# Shaping a nanobody against ribosomal protein uS15

The target is bacterial small ribosomal subunit protein uS15.

Target sequence: MLKKEEKEQIIKLAQMHEKDTGSSGVQFLLLTAKINSLEDHVKKHKKDKQTQRTLLKLYAKRRKLRKYLIENYPEIYTKIRELL

Starting nanobody, numbered sequentially along the chain: QVQLQESGGGLEQAGDSLRLSCAASGLPLVLSMMGWFRQAPGKEREFVAYISYTGGSTYYTNSVKGRFTISRDNAKNTVYLQMNSLKPEDTAVYYCARLRKGGNYRDEGDYNYWGQGTQVTVSS

This is the structural model for those sequences.
């Protein structure tokens, strides 16, 4: 679970281009942070099948959002990719 | 735009403790796996410690296990290296670095952002 300060840091990074807290770039970074946290969890709890299923759903969601960013906001996606 | 800035280095005596800090800007550390490396005079830069995105996993080179602790405060966007029981062989420039996704934490070539380094000198 992301803390308030961690979410604000991600929002601020994405807002370098606009004052847009709900944009696709913000959503992509927040989703990536959640995925990273769950990956850390699964490494320690290899029998947690529910979290593994959740990760698969989140990977699919991020894949769709990545496609949307590439097609509609390529400059934003390029900056995001350099941070990953 | 992405900057990593180490601080906290200095001159210490053997047996003392020292804490290094690595402050990041342009990069939320919650999105980053991080490492510390060091380079002693006349030697190649070597891996010291690694910390995963949330701190769930940490790894250390053998010579510092039990003496050094890597930690992170993602809210402050900072990574730390607590160095206890310092020895003269710990004398080096210490660098923090960000591991790229999918990288091997022991491989310095897999780190895509580096700080400028902070000098730690330990006298006997």
């Amino acid at each position: 679970m992301l803390k308030k300060e961690e979410k604000e840091q991600i929002i601020k990074l994405a807002q370098m281009h606009e004052k847009d807290t709900g944009s696709s770039g913000v959503q992509f970074l927040l989703l990536t942070a959640k995925i990273n946290s769950l990956e850390d969890h699964v490494k320690k709890h290899k029998k947690d099948k529910q979290t593994q299923r959740t990760l698969l759903k989140l990977y699919a969601k991020r894949r769709k959002l990545r496609k949307y960013l590439i097609e509609n906001y390529p400059e934003i996606y390029t900056k995001i990719r350099e941070l990953l | 735009q992405v900057q990593l800035q180490e601080s906290g280095g200095g001159l210490e005596q053997a047996g003392d403790s020292l804490r290094l800090s690595c402050a990041a800007s342009g990069l939320p550390l919650v999105l980053s796996m991080m490492g510390w490396f060091r380079q002693a005079p006349g030697k190649e830069r070597e891996f010291v410690a690694y910390i995963s995105y949330t701190g769930g996993s940490t790894y250390y080179t053998n010579s510092v296990k039990g003496r050094f602790t890597i930690s992170r405060d993602n809210a402050k966007n900072t990574v730390y290296l607590q160095m206890n029981s310092l020895k003269p062989e710990d004398t080096a420039v210490y660098y923090c670095a960000r591991l790229r996704k999918g990288g091997n934490y022991r491989d310095e070539g897999d780190y895509n952002y580096w700080g400028q380094g902070t000098q730690v000198t330990v006298s006997s």

All structures and binding effects described here are computed estimates, which only experiments could confirm.

## CDR2 and CDR3 at the target's D40 helix and C-terminus

What does N112→H in the binder's CDR3 do in round 1? The variant is predicted to bind about as well as the starting design, which remains the running best. N112 only grazes target E82, and histidine finds no lasting partner. Binder R98 also stops resting against target L84, at no evident cost.

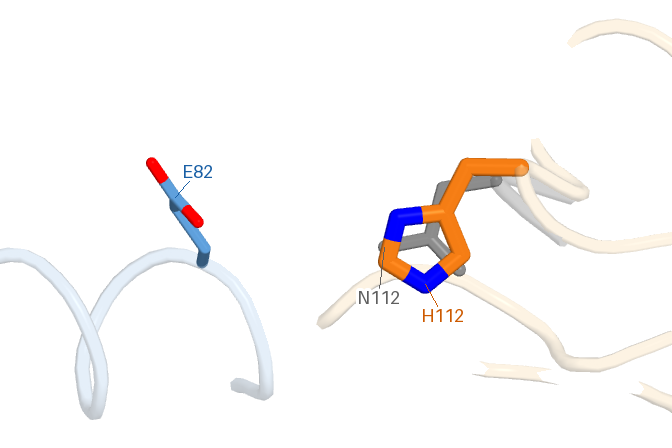
N112→H beside target E82, with the old side chain in gray, the new one in orange and target residues in blue. The close-ups each come from a single predicted structure, whose polar contacts are dashed; the text follows the consensus of the predictions, so the two can differ.

How does the design fare with Y53→D/Y113→V in round 2? It is predicted to bind far worse. In CDR2, Y53 lies against target N36 and D40 and hydrogen-bonds to D40 through its backbone, while Y113 in CDR3 bonds to the backbone of target E82. The variant cannot be placed reliably on the target. Repulsion between the new aspartate and D40 is plausible, but either substitution could be responsible.

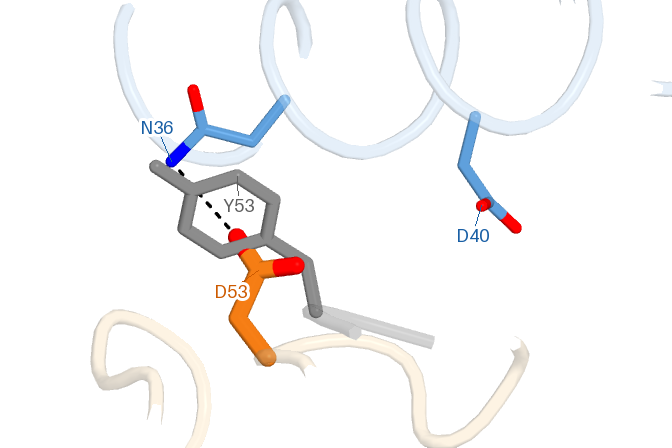
Y53→D with target N36 and D40.

What about Y53→H alone, in round 3? This design is predicted to bind worse. Histidine stays against target N36 and adds a hydrogen bond to it, but loses both the packing and the backbone bond with D40. The larger tyrosine ring seems better suited to spanning these neighboring turns of the helix.

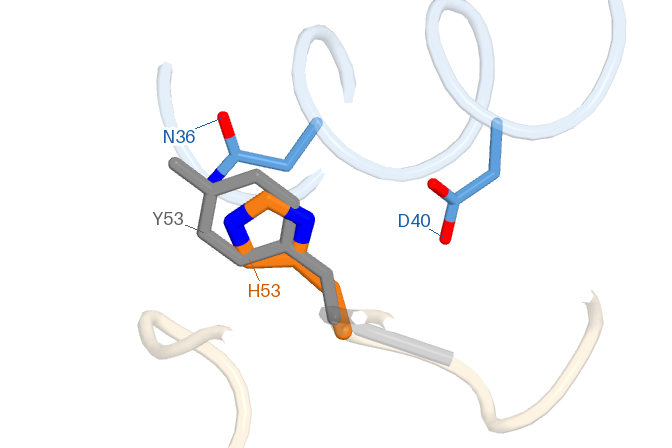
Y53→H next to target N36 and D40.

Where does G56→S/K101→E lead in round 4? Predicted binding is essentially unchanged, and the pair is not kept. In CDR2, S56 gains a backbone hydrogen bond to target K44. In CDR3, the charge reversal trades a salt bridge with target E39 for one with R62 and adds a backbone bond to L84. Binder N74 also bonds to target E6. With both charges within reach, position 101 may be able to use either.

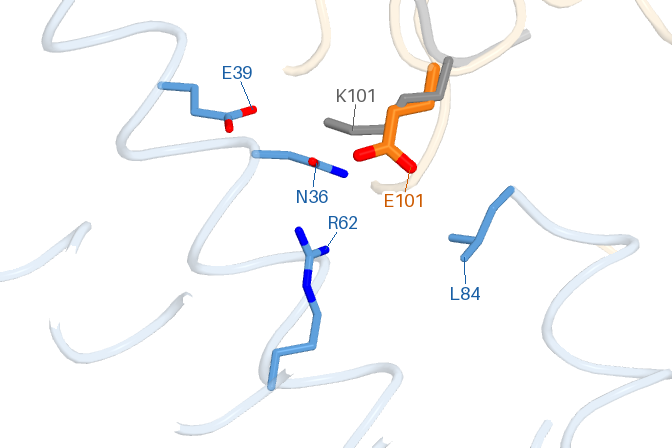
K101→E among target N36, E39, R62 and L84.

Round 5 makes the CDR3 substitution R98→Y; what follows? The nanobody is predicted to bind worse. Tyrosine preserves arginine's hydrogen bond to the backbone of target L83 but gives up the packing on L84, which binder L31 now touches. A flexible, positive side chain may suit the exposed carbonyls and carboxylate at the end of the target chain better than a neutral ring.

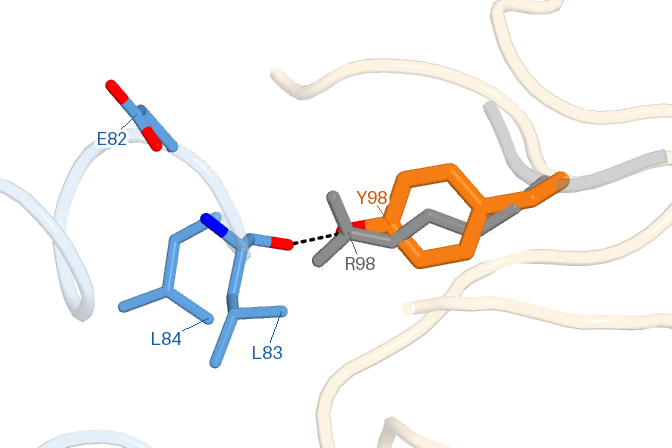
R98→Y near target E82, L83 and L84.

What happens when round 6 brings S52→R/Y53→A into CDR2? The result is predicted to bind far worse, and no dependable bound arrangement emerges. The pair removes the serine hydroxyl that bonds to target D40 and the ring that covers N36 and D40. Arginine could in principle pair with aspartate, but may be too long here. The two effects cannot be separated.

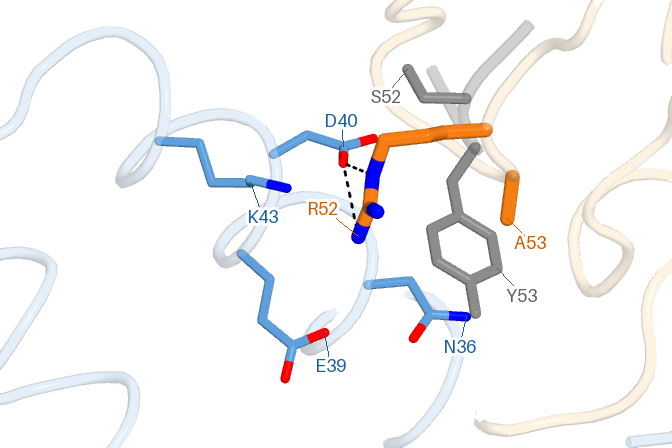
S52→R/Y53→A with target N36, E39, D40 and K43.

## CDR1 and CDR3 around the target's nonpolar patch

How does L31→A in CDR1 affect round 7? The design is predicted to bind far worse. Binder L31 sits against target T32 and A33, and with alanine there the complex has no well-defined geometry. Since only a few carbon atoms are removed, the leucine probably serves as a hydrophobic anchor.

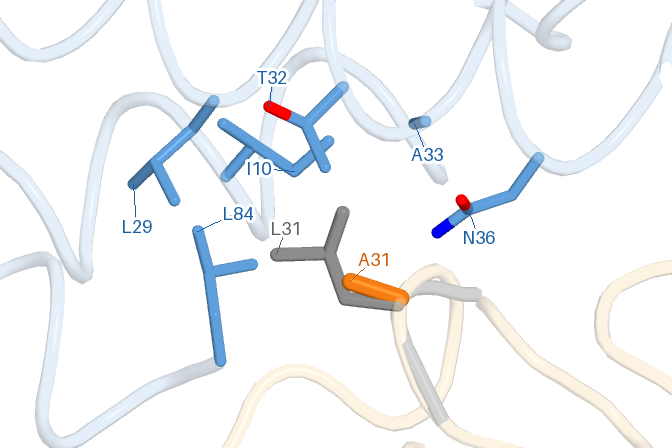
L31→A amid target I10, L29, T32, A33, N36 and L84.

What comes of R98→K in round 8? This variant is predicted to bind better and becomes the running best. Lysine keeps the packing on target L84 and the hydrogen bond to the L83 backbone, then adds a bond to the L84 backbone. Its compact ammonium group appears to fit the chain end better than arginine's broad guanidinium, while supplying the charge that tyrosine lacks.

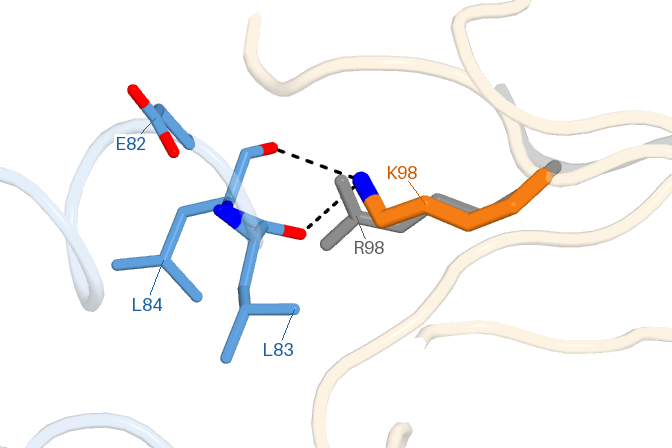
R98→K beside target E82, L83 and L84.

With K98 carried forward, what does L27→M/G55→I do in round 9? It yields a design predicted to bind worse. In CDR1, methionine rests on target L83 as leucine does. In CDR2, G55 skims target D40, whereas isoleucine holds no stable contact. Binder T54 and N74 gain interactions with target D40 and E6, but binder N77 and K98 lose their packing on Q9 and L84. These scattered shifts suggest a changed fit without identifying which substitution causes it.

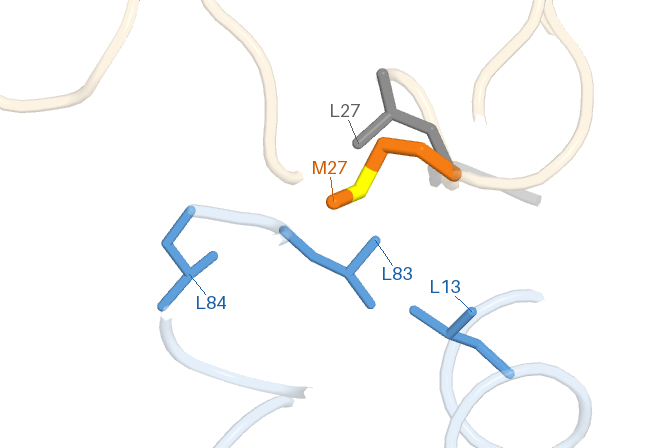
L27→M with target L13, L83 and L84.

And P28→L, in CDR1, for round 10? The leucine version is predicted to bind worse. It meets the same target residues as proline: Q9, I10 and L13. Elsewhere, however, binder N77 leaves Q9, and K98 loses its bond to target L83 and its packing on L84. Proline's rigid ring may hold the loop in a shape that keeps other contacts aligned.

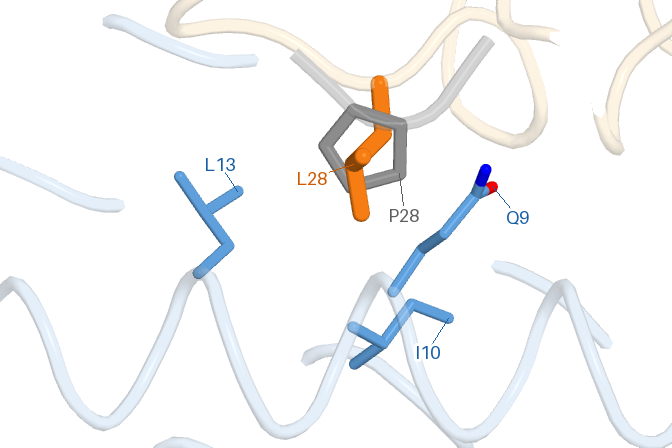
P28→L against target Q9, I10 and L13.

How does N112→H turn out in round 11, now alongside K98? This time the design is predicted to bind better, and H112 joins the running best. Here N112 hydrogen-bonds to the backbone of target E82, while histidine only brushes E82, L83 and L84, so the contacts do not explain the gain. The contrast with round 1 suggests that the effect depends on the residue at binder position 98.

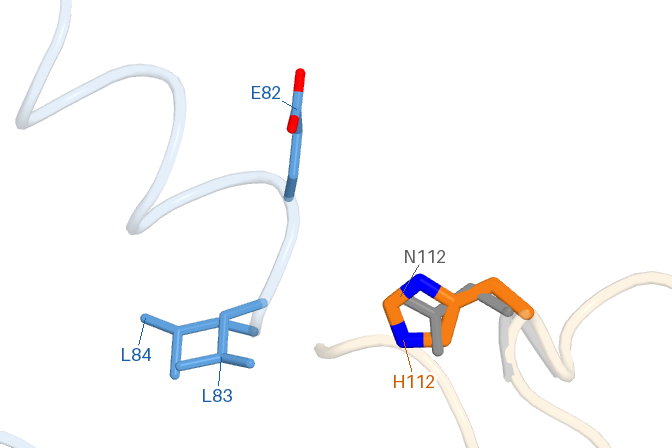
N112→H near target E82, L83 and L84.

## CDR1 and CDR2 along the target's helices

What is the effect of L31→M/S57→D in round 12? The variant is predicted to bind far worse. In the running best, binder L31 nestles among target I10, T32, A33 and L84. Methionine keeps I10 and T32 and reaches L29, but loses A33 and L84, while binder P28 slips off target Q9. In CDR2, position 57 exchanges a faint touch on target K44 for one on K43. A poorer fit of the unbranched methionine is plausible, though the aspartate may contribute.

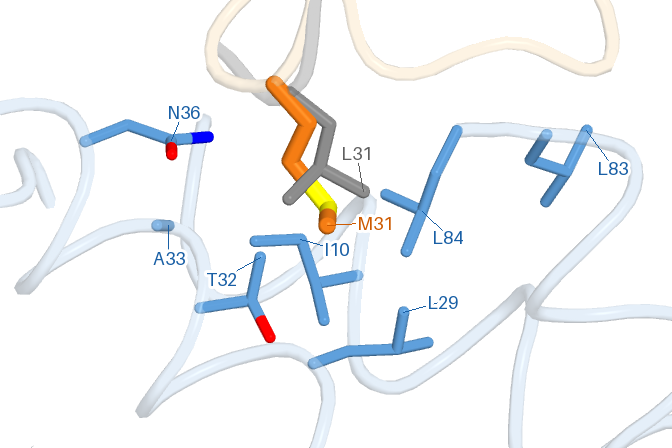
L31→M among target I10, L29, T32, A33 and L84.

Round 13 introduces V30→S/T54→Y; how does it compare? It is predicted to bind better, and both substitutions enter the running best. In CDR1, serine gives up valine's packing on target L2, E6, I10 and A33 and makes a backbone hydrogen bond to N36. In CDR2, tyrosine loses threonine's side-chain bond to target D40 but keeps the backbone bond, stretches across E6, N36, S37 and D40, and hydrogen-bonds to E6.

Nearby, binder L31 reaches target L29, and the backbone of binder G55 bonds to D40 and K44. The smaller residue at 30 may make room for a ring that bridges two target helices, although neither substitution is tested alone.

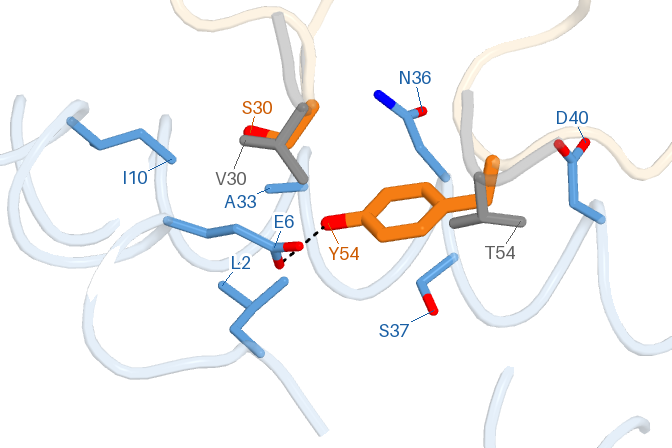
V30→S/T54→Y with target L2, E6, I10, A33, N36, S37 and D40.

What does L31→R bring in round 14? The nanobody is predicted to bind far worse, with no trustworthy placement on the target. Binder L31 is by now surrounded by target I10, L29, T32, A33 and L84. Burying a long, charged side chain in this largely nonpolar site would probably strip away its water without offering enough in return.

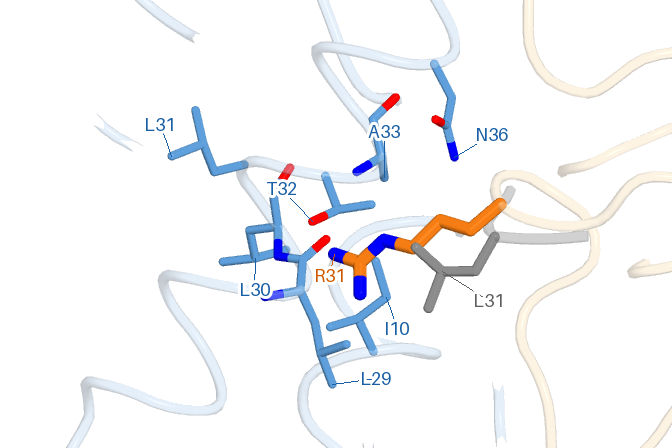
L31→R, overlaid on the earlier design's pose, with target I10, L29, T32, A33 and N36.

How does CDR2 respond to G56→Y in round 15? This design is predicted to bind worse. Tyrosine retains the backbone bond to target D40 and adds packing on D40, H41 and K44. However, binder G55 and S57 lose their hydrogen bonds to target K44 and K43, and binder L31 parts from target L29. The ring seems to gain its contacts by disturbing those of other residues.

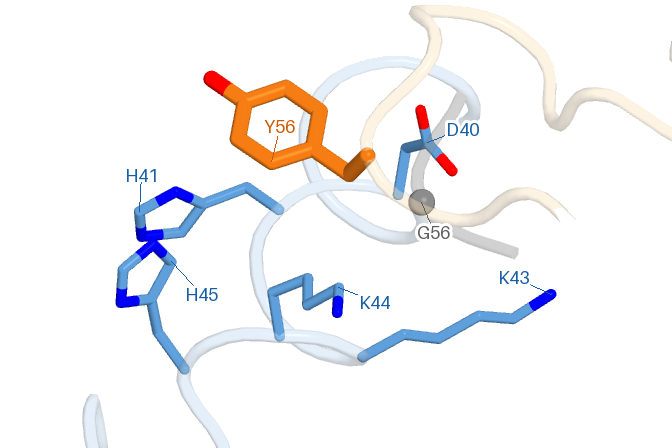
G56→Y beside target D40, H41, K43, K44 and H45.

What results from G26→L/Y53→L in round 16? The pair gives a variant predicted to bind far worse. In CDR1, L26 settles on target L13, which glycine scarcely reaches, and binder H112 gains a bond to the target E82 backbone. L53 still touches target N36, but binder positions 52, 53 and 54 all lose hydrogen bonds to D40, and Y54 no longer lies against target E6. This fits a role for Y53 in organizing CDR2, although an effect of L26 cannot be excluded.

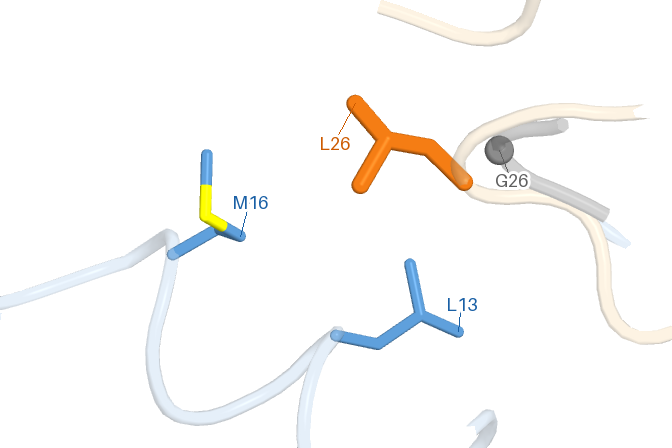
G26→L near target L13 and M16.

Round 17 restores two starting residues with Y54→T/H112→N; what happens? The design is predicted to bind far worse, so Y54 and H112 stay. Threonine contacts target S37 and D40 and regains its side-chain bond to D40, but does not reach E6 or N36. N112 makes only glancing contact with target E82. Binder N74 gains a bond to E6, yet G55 loses its bonds to target D40 and K44, and binder L31 leaves target L29. Losing the tyrosine bridge probably matters, but its share is not isolated.

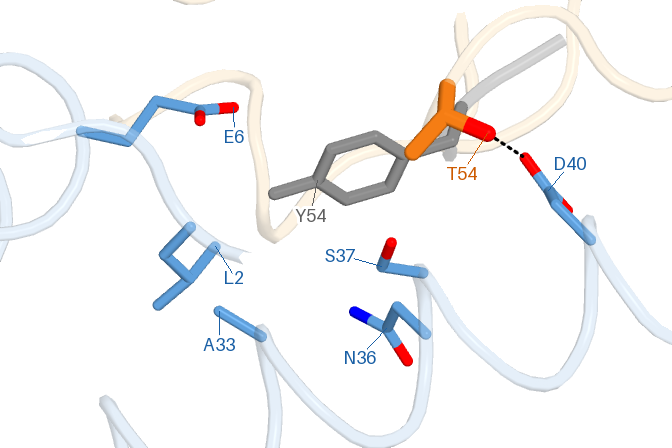
Y54→T among target L2, E6, A33, N36, S37 and D40.

## The whole interface

The best design overall comes from round 13. It carries V30→S/T54→Y/R98→K/N112→H, has a confidently modelled interface, and is predicted to bind far better than the starting nanobody.

Its sequence: QVQLQESGGGLEQAGDSLRLSCAASGLPLSLSMMGWFRQAPGKEREFVAYISYYGGSTYYTNSVKGRFTISRDNAKNTVYLQMNSLKPEDTAVYYCAKLRKGGNYRDEGDYHYWGQGTQVTVSS

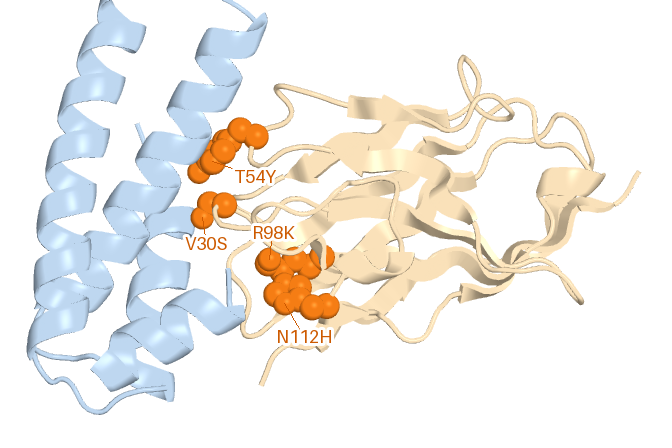
The whole final complex, with the target in pale blue, the binder in pale orange and side chains that differ from the start as orange spheres.

In CDR1, the predictions favor leucine at 31, filling the site formed by target I10, L29, T32, A33 and L84, and proline at 28 against target Q9, I10 and L13. Binder L27 covers target L83, while framework residues N74, A75 and N77 meet the target's first helix.

In CDR2, they favor hydrogen bonds around target D40, supplied by the S52 hydroxyl and the backbone of positions 53 to 56. Tyrosine is preferred at 53 and, in company with S30, at 54, where it links target E6 to the D40 helix. Positions 55 and 56 appear best kept small.

At the target's C-terminus, they favor lysine at binder 98, bonding to the backbones of L83 and L84, together with histidine at 112. Binder Y113 holds the backbone of target E82.

The predictions argue against shrinking or charging binder L31, replacing P28 or Y53, and placing a bulky ring at 56 or 98. An added contact is most promising when the L31 packing and the hydrogen bonds around it and CDR2 survive the change.